# Reworking a nanobody against a bacterial zinc-binding dehydrogenase

Target dehydrogenase: MAASVKSLYKVPDDMDLEYAANIDPLSIALYTVNRSRFEPGDDVLIMGTGPQGLMAQLCAQAMGAGRVIIAGSGERLDLAVKLGAIGINYRDTNVVDAVHDLTGGLGVPRVLECAGTVQAIQQACLAAAKGGVVSMIGIPHADPSLPIKRMVLDEVELVGNRANPNTAQPAIAMLAEGRVDLKPLLSHRFPLSDFATALDIYEGRKDGAMKVAIKPN

Starting nanobody: QVQLVETGGGLVQAGGSLRLSCVASGGTLIIIYMGWFRQAPGKERDFVAGINWGGGRTYYQDSVKGRFTISRDNAKNTVYLQMNSLKPEDTAVYYCKATQYDGRTRYIKGPVWGRGTLVTVSS

The site, numbered sequentially like the nanobody, comprised a target strand (Ile86 to Asn89), a helix bearing Leu77, Asp78 and Val81, and another helix running through Asp101 into a loop at Gly104. The nanobody's CDR3 paired with the strand, CDR1 and CDR3 met around Asp101, and CDR2 covered the loop. All structures and outcomes here were computed, and none was tested experimentally.

## 1. Positions 52 and 107

Aspartate in place of Asn52, with tryptophan in place of Tyr107, was predicted to impair binding severely. Asn52 had hydrogen-bonded to the target's Asp101 backbone, and Tyr107 to its Asp78. The variant had no reliable pose, so charge repulsion and the missing hydroxyl both remained suspects.

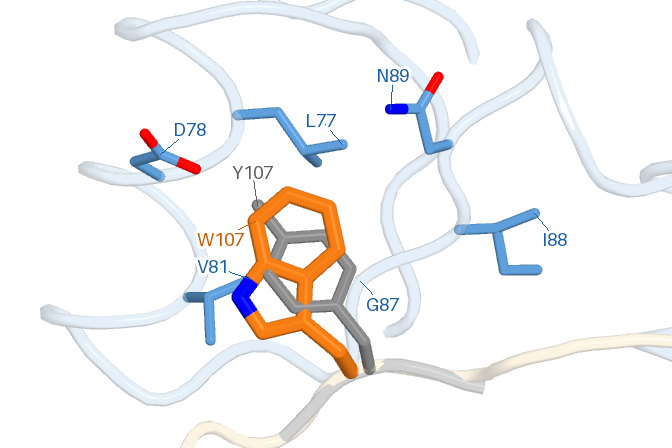
Tryptophan in place of Tyr107 near target Leu77, Asp78 and Val81, with the old side chain gray, the new orange and target residues blue. The close-ups each come from a single predicted structure, whose polar contacts are dashed; the description keeps to bonds found in a majority of the models.

## 2. Position 99

With tyrosine in place of Thr99, predicted affinity was far lower. The small CDR3 threonine had nestled against target Asp101 and hydrogen-bonded to it. The variant could not be placed confidently, perhaps because the ring needed too much room.

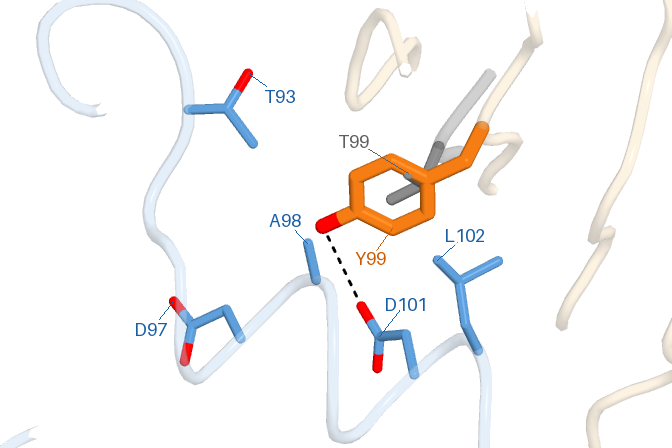
Tyrosine in place of Thr99, with target Ala98, Asp101 and Leu102.

## 3. Positions 59 and 106

Alanine in place of Tyr59 and valine in place of Arg106 ranked far lower. Tyr59 had covered target Gly104 and Gly105, while Arg106 lay against Val81 and hydrogen-bonded to the Gly84 backbone. Either shortening could explain why no convincing complex emerged.

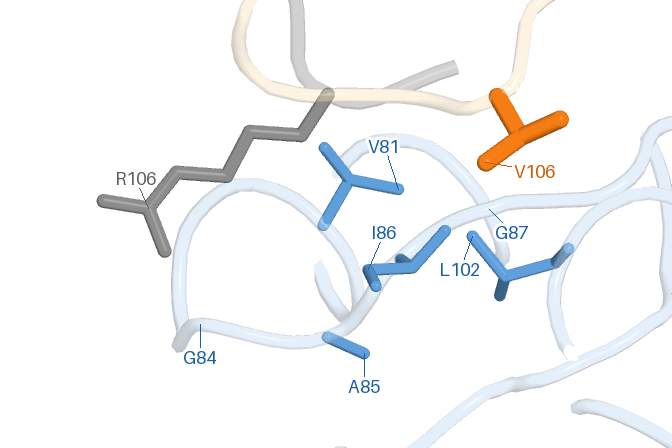
Valine in place of Arg106, overlaid on the earlier pose beside target Val81, Gly84 and Gly87.

## 4. Position 99

Lysine in place of Thr99 was expected to give a much weaker binder. A positive charge might have suited target Asp101, but the docking became uncertain. As with tyrosine, I suspect a large side chain could not reproduce threonine's close hydrogen bond.

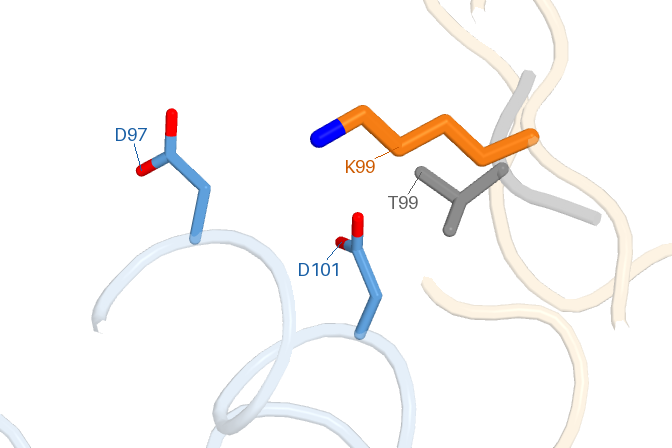
Lysine in place of Thr99, with target Asp97 and Asp101.

## 5. Positions 32 and 107

Tyrosine in place of Ile32, plus glycine in place of Tyr107, sharply lowered predicted affinity. Ile32 had touched target Leu102, and Tyr107 had rested against Leu77, Val81 and Gly87. With no dependable pose, crowding in CDR1 could not be separated from loss of the CDR3 ring.

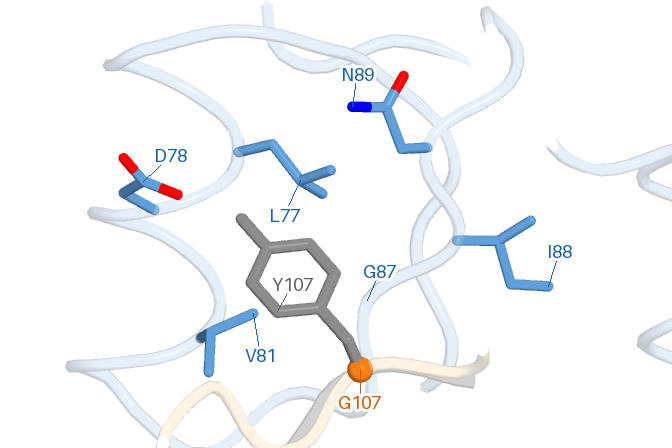
Glycine in place of Tyr107, with target Leu77, Asp78 and Val81.

## 6. Positions 108 and 110

Leucine in place of Ile108 and methionine in place of Gly110 ranked far lower, with no settled binding mode. Ile108 had fitted among the target's Ile86, Ile88, Ala98 and Leu102, and Gly110's backbone had hydrogen-bonded to its Thr93. Altered branching or added bulk may have disturbed CDR3.

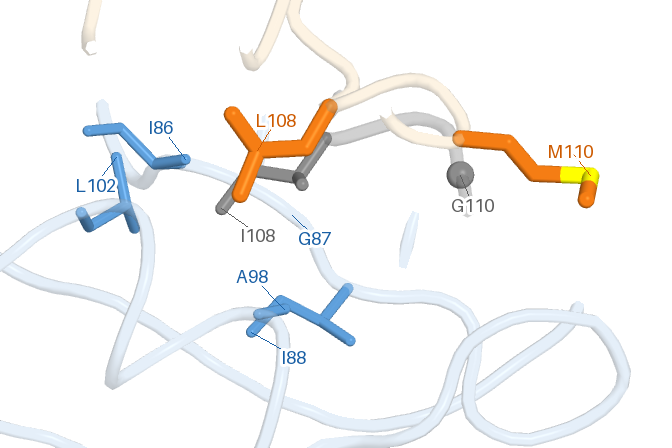
Leucine in place of Ile108 and methionine in place of Gly110, with target Ile86, Ile88, Ala98 and Leu102.

## 7. Position 33

Arginine in place of Tyr33 was predicted to impair binding badly. The CDR1 tyrosine had leaned on target Asp101, and the variant's placement was unreliable. That aspartate already had the nanobody's Lys97 as a partner, so another long cation may have been unwelcome.

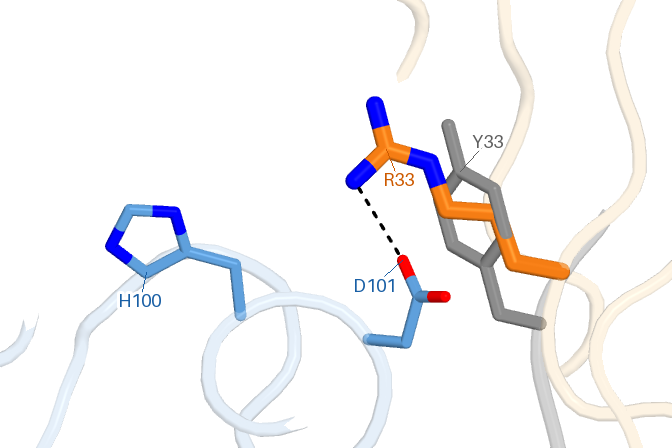
Arginine in place of Tyr33, with target His100 and Asp101.

## 8. Position 97

Predicted affinity was lower with arginine in place of Lys97. The salt bridge to target Asp101 survived, and the nanobody's Tyr59 even gained a hydrogen bond to the target's Gly104 backbone. The contacts did not explain the decline.

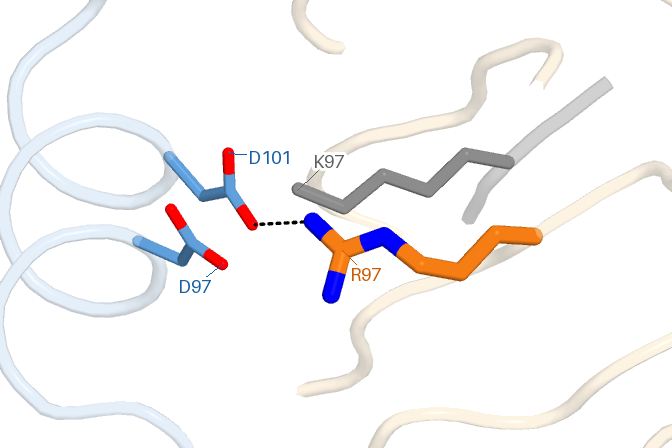
Arginine in place of the nanobody's Lys97, with target Asp97 and Asp101.

## 9. Positions 99 and 107

Valine in place of Thr99, alongside lysine in place of Tyr107, made for a much weaker expected binder. The swaps removed hydroxyls facing target Asp101 and Asp78, along with an aromatic ring. No trustworthy pose remained to show which loss mattered.

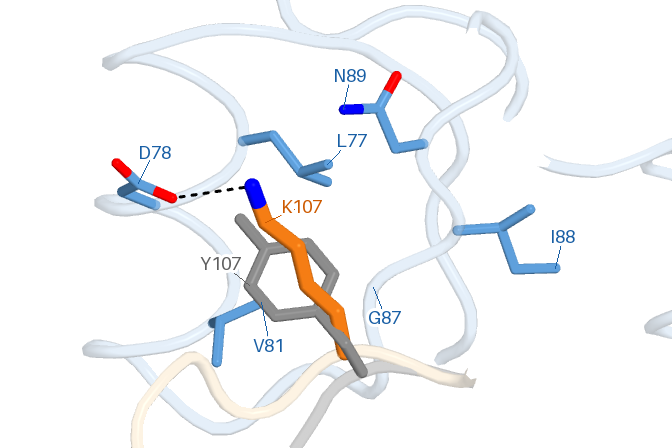
Lysine in place of Tyr107, with target Leu77, Asp78 and Val81.

## 10. Positions 33 and 59

Lysine in place of Tyr33 and phenylalanine in place of Tyr59 ranked far lower, leaving the starting nanobody as the best design so far. The pose was again uncertain. Lysine near target Asp101 echoed step 7, although removing the hydroxyl near Gly104 could also have contributed.

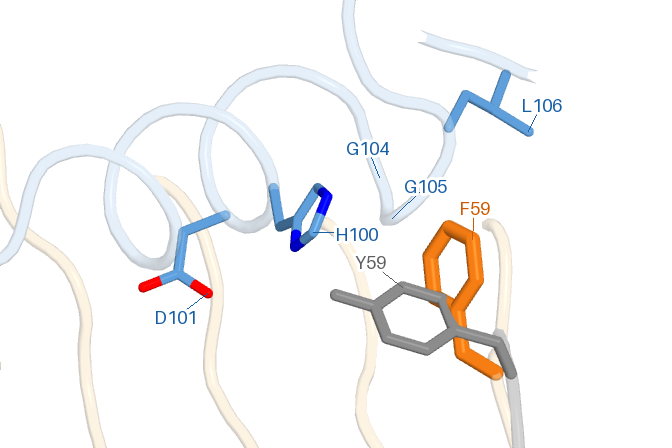
Phenylalanine in place of Tyr59, overlaid on the earlier pose beside target Gly104 and Gly105.

## 11. Positions 52 and 57

Leucine in place of Asn52, with tyrosine in place of Arg57, was predicted to improve binding, and both were carried forward. These CDR2 positions gave up hydrogen bonds to the target backbone at Asp101 and Gly104, and both new side chains lay against Gly104. Contacts from position 57 to target Leu106 and from Ile108 to target Ala98 also disappeared. Glycine leaves its backbone exposed, so a nonpolar cover plausibly suited it, though neither swap could be credited alone.

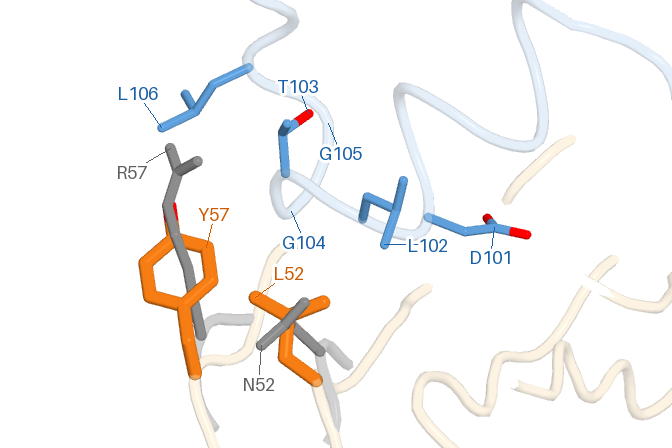
Leucine in place of Asn52 and tyrosine in place of Arg57, along target Asp101 to Leu106.

## 12. Position 57

Asparagine in place of Tyr57 lowered predicted affinity relative to the new best design so far. The shorter, polar side chain made no lasting contact with the target, suggesting that the ring's reach to Gly104 had been useful.

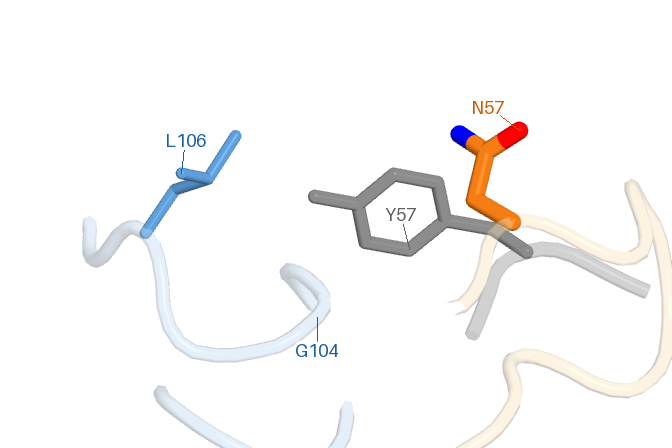
Asparagine in place of Tyr57, with target Gly104 and Leu106.

## 13. Position 33

Asparagine in place of Tyr33 ranked higher and joined the best design so far. It stayed against target Asp101 and added a hydrogen bond to that residue's backbone, while Gly110 lost its bond to target Thr93. A compact, neutral amide apparently suited this spot better than a ring or a long cation.

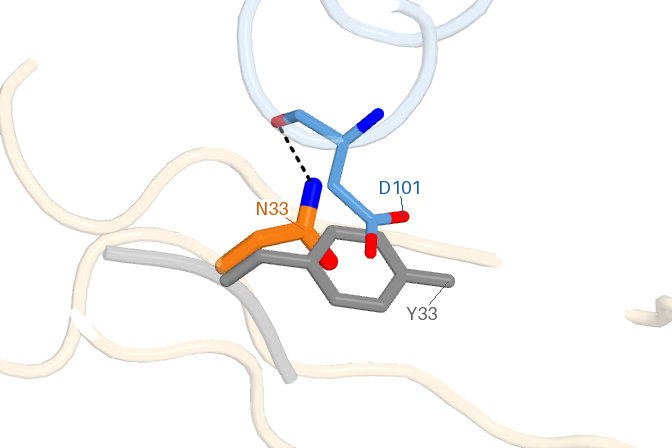
Asparagine in place of Tyr33, with target Asp101.

## 14. Position 57

Phenylalanine in place of Tyr57 left predicted affinity essentially unchanged, and tyrosine stayed. Either ring rested on target Gly104, so the hydroxyl seemed dispensable.

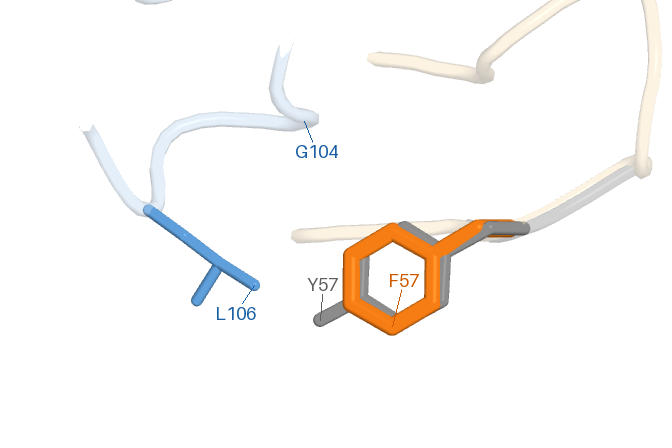
Phenylalanine in place of Tyr57, with target Gly104 and Leu106.

## 15. Position 59

Histidine in place of Tyr59 was expected to bind far more weakly. It still touched target Gly104 and hydrogen-bonded to its backbone, but no longer reached Gly105. Elsewhere, Tyr57 picked up target Leu106, while Ile108 lost target Leu102. Broad coverage of the loop was probably worth more than the new bond.

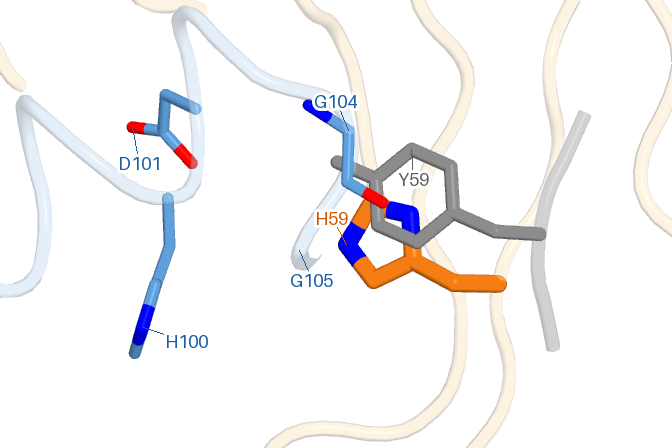
Histidine in place of Tyr59, with target Asp101, Gly104 and Gly105.

## 16. Position 110

Proline in place of Gly110 raised predicted affinity and was kept. Glycine had only grazed target Asp92 and Thr93, whereas proline settled against Asp92. The nanobody's Tyr101 and Ile108 also regained contact with target Ile86 and Ala98, respectively. Proline may have stiffened CDR3 in a suitable shape, which a flexible methionine would not do.

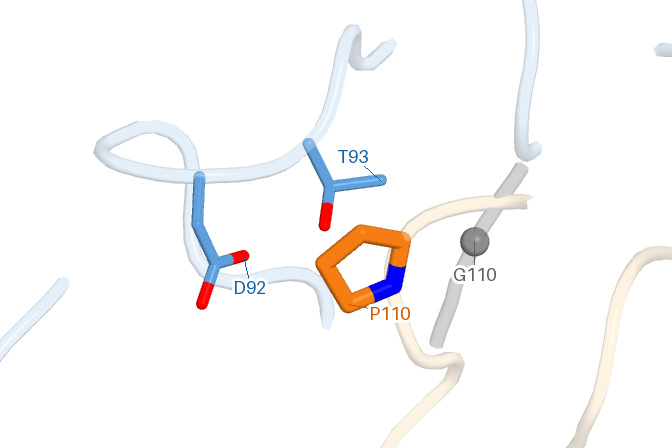
Proline in place of Gly110, with target Asp92 and Thr93.

## What the target wants

The best design overall carried Asn33, Leu52, Tyr57 and Pro110. It ranked far above the start, with a confidently predicted interface.

Final nanobody: QVQLVETGGGLVQAGGSLRLSCVASGGTLIIINMGWFRQAPGKERDFVAGILWGGGYTYYQDSVKGRFTISRDNAKNTVYLQMNSLKPEDTAVYYCKATQYDGRTRYIKPPVWGRGTLVTVSS

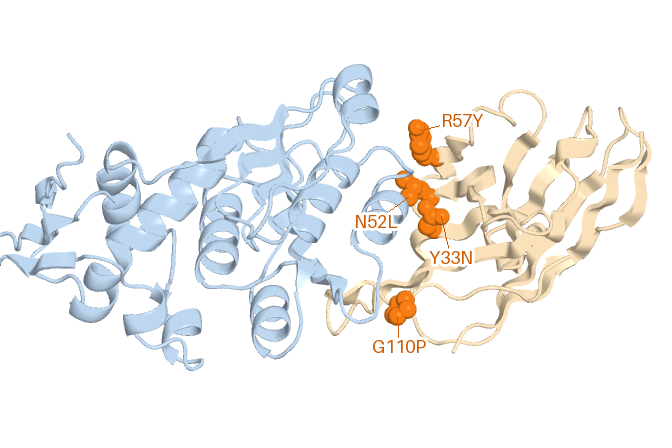
The final complex, with the target pale blue, the nanobody pale orange and side chains differing from the start as orange spheres.

Around target Asp101, the predictions favored compact hydrogen-bonding side chains at nanobody positions 33 and 99, with lysine supplying the salt bridge from 97. Over the target's Gly104 loop, they favored broad, largely nonpolar cover: Leu52, tyrosine or phenylalanine at 57, and Tyr59.

In CDR3, they favored proline at 110 and retaining Arg106, Tyr107 and Ile108, which gripped the target strand and its flanking helices, with Ile32 of CDR1 against target Leu102. Those retained residues were only ever changed in paired swaps, so their individual importance remained uncertain.

The predictions argued against bulk at 99, long cations at 33, arginine at 97, and smaller polar replacements for the rings at 57 and 59.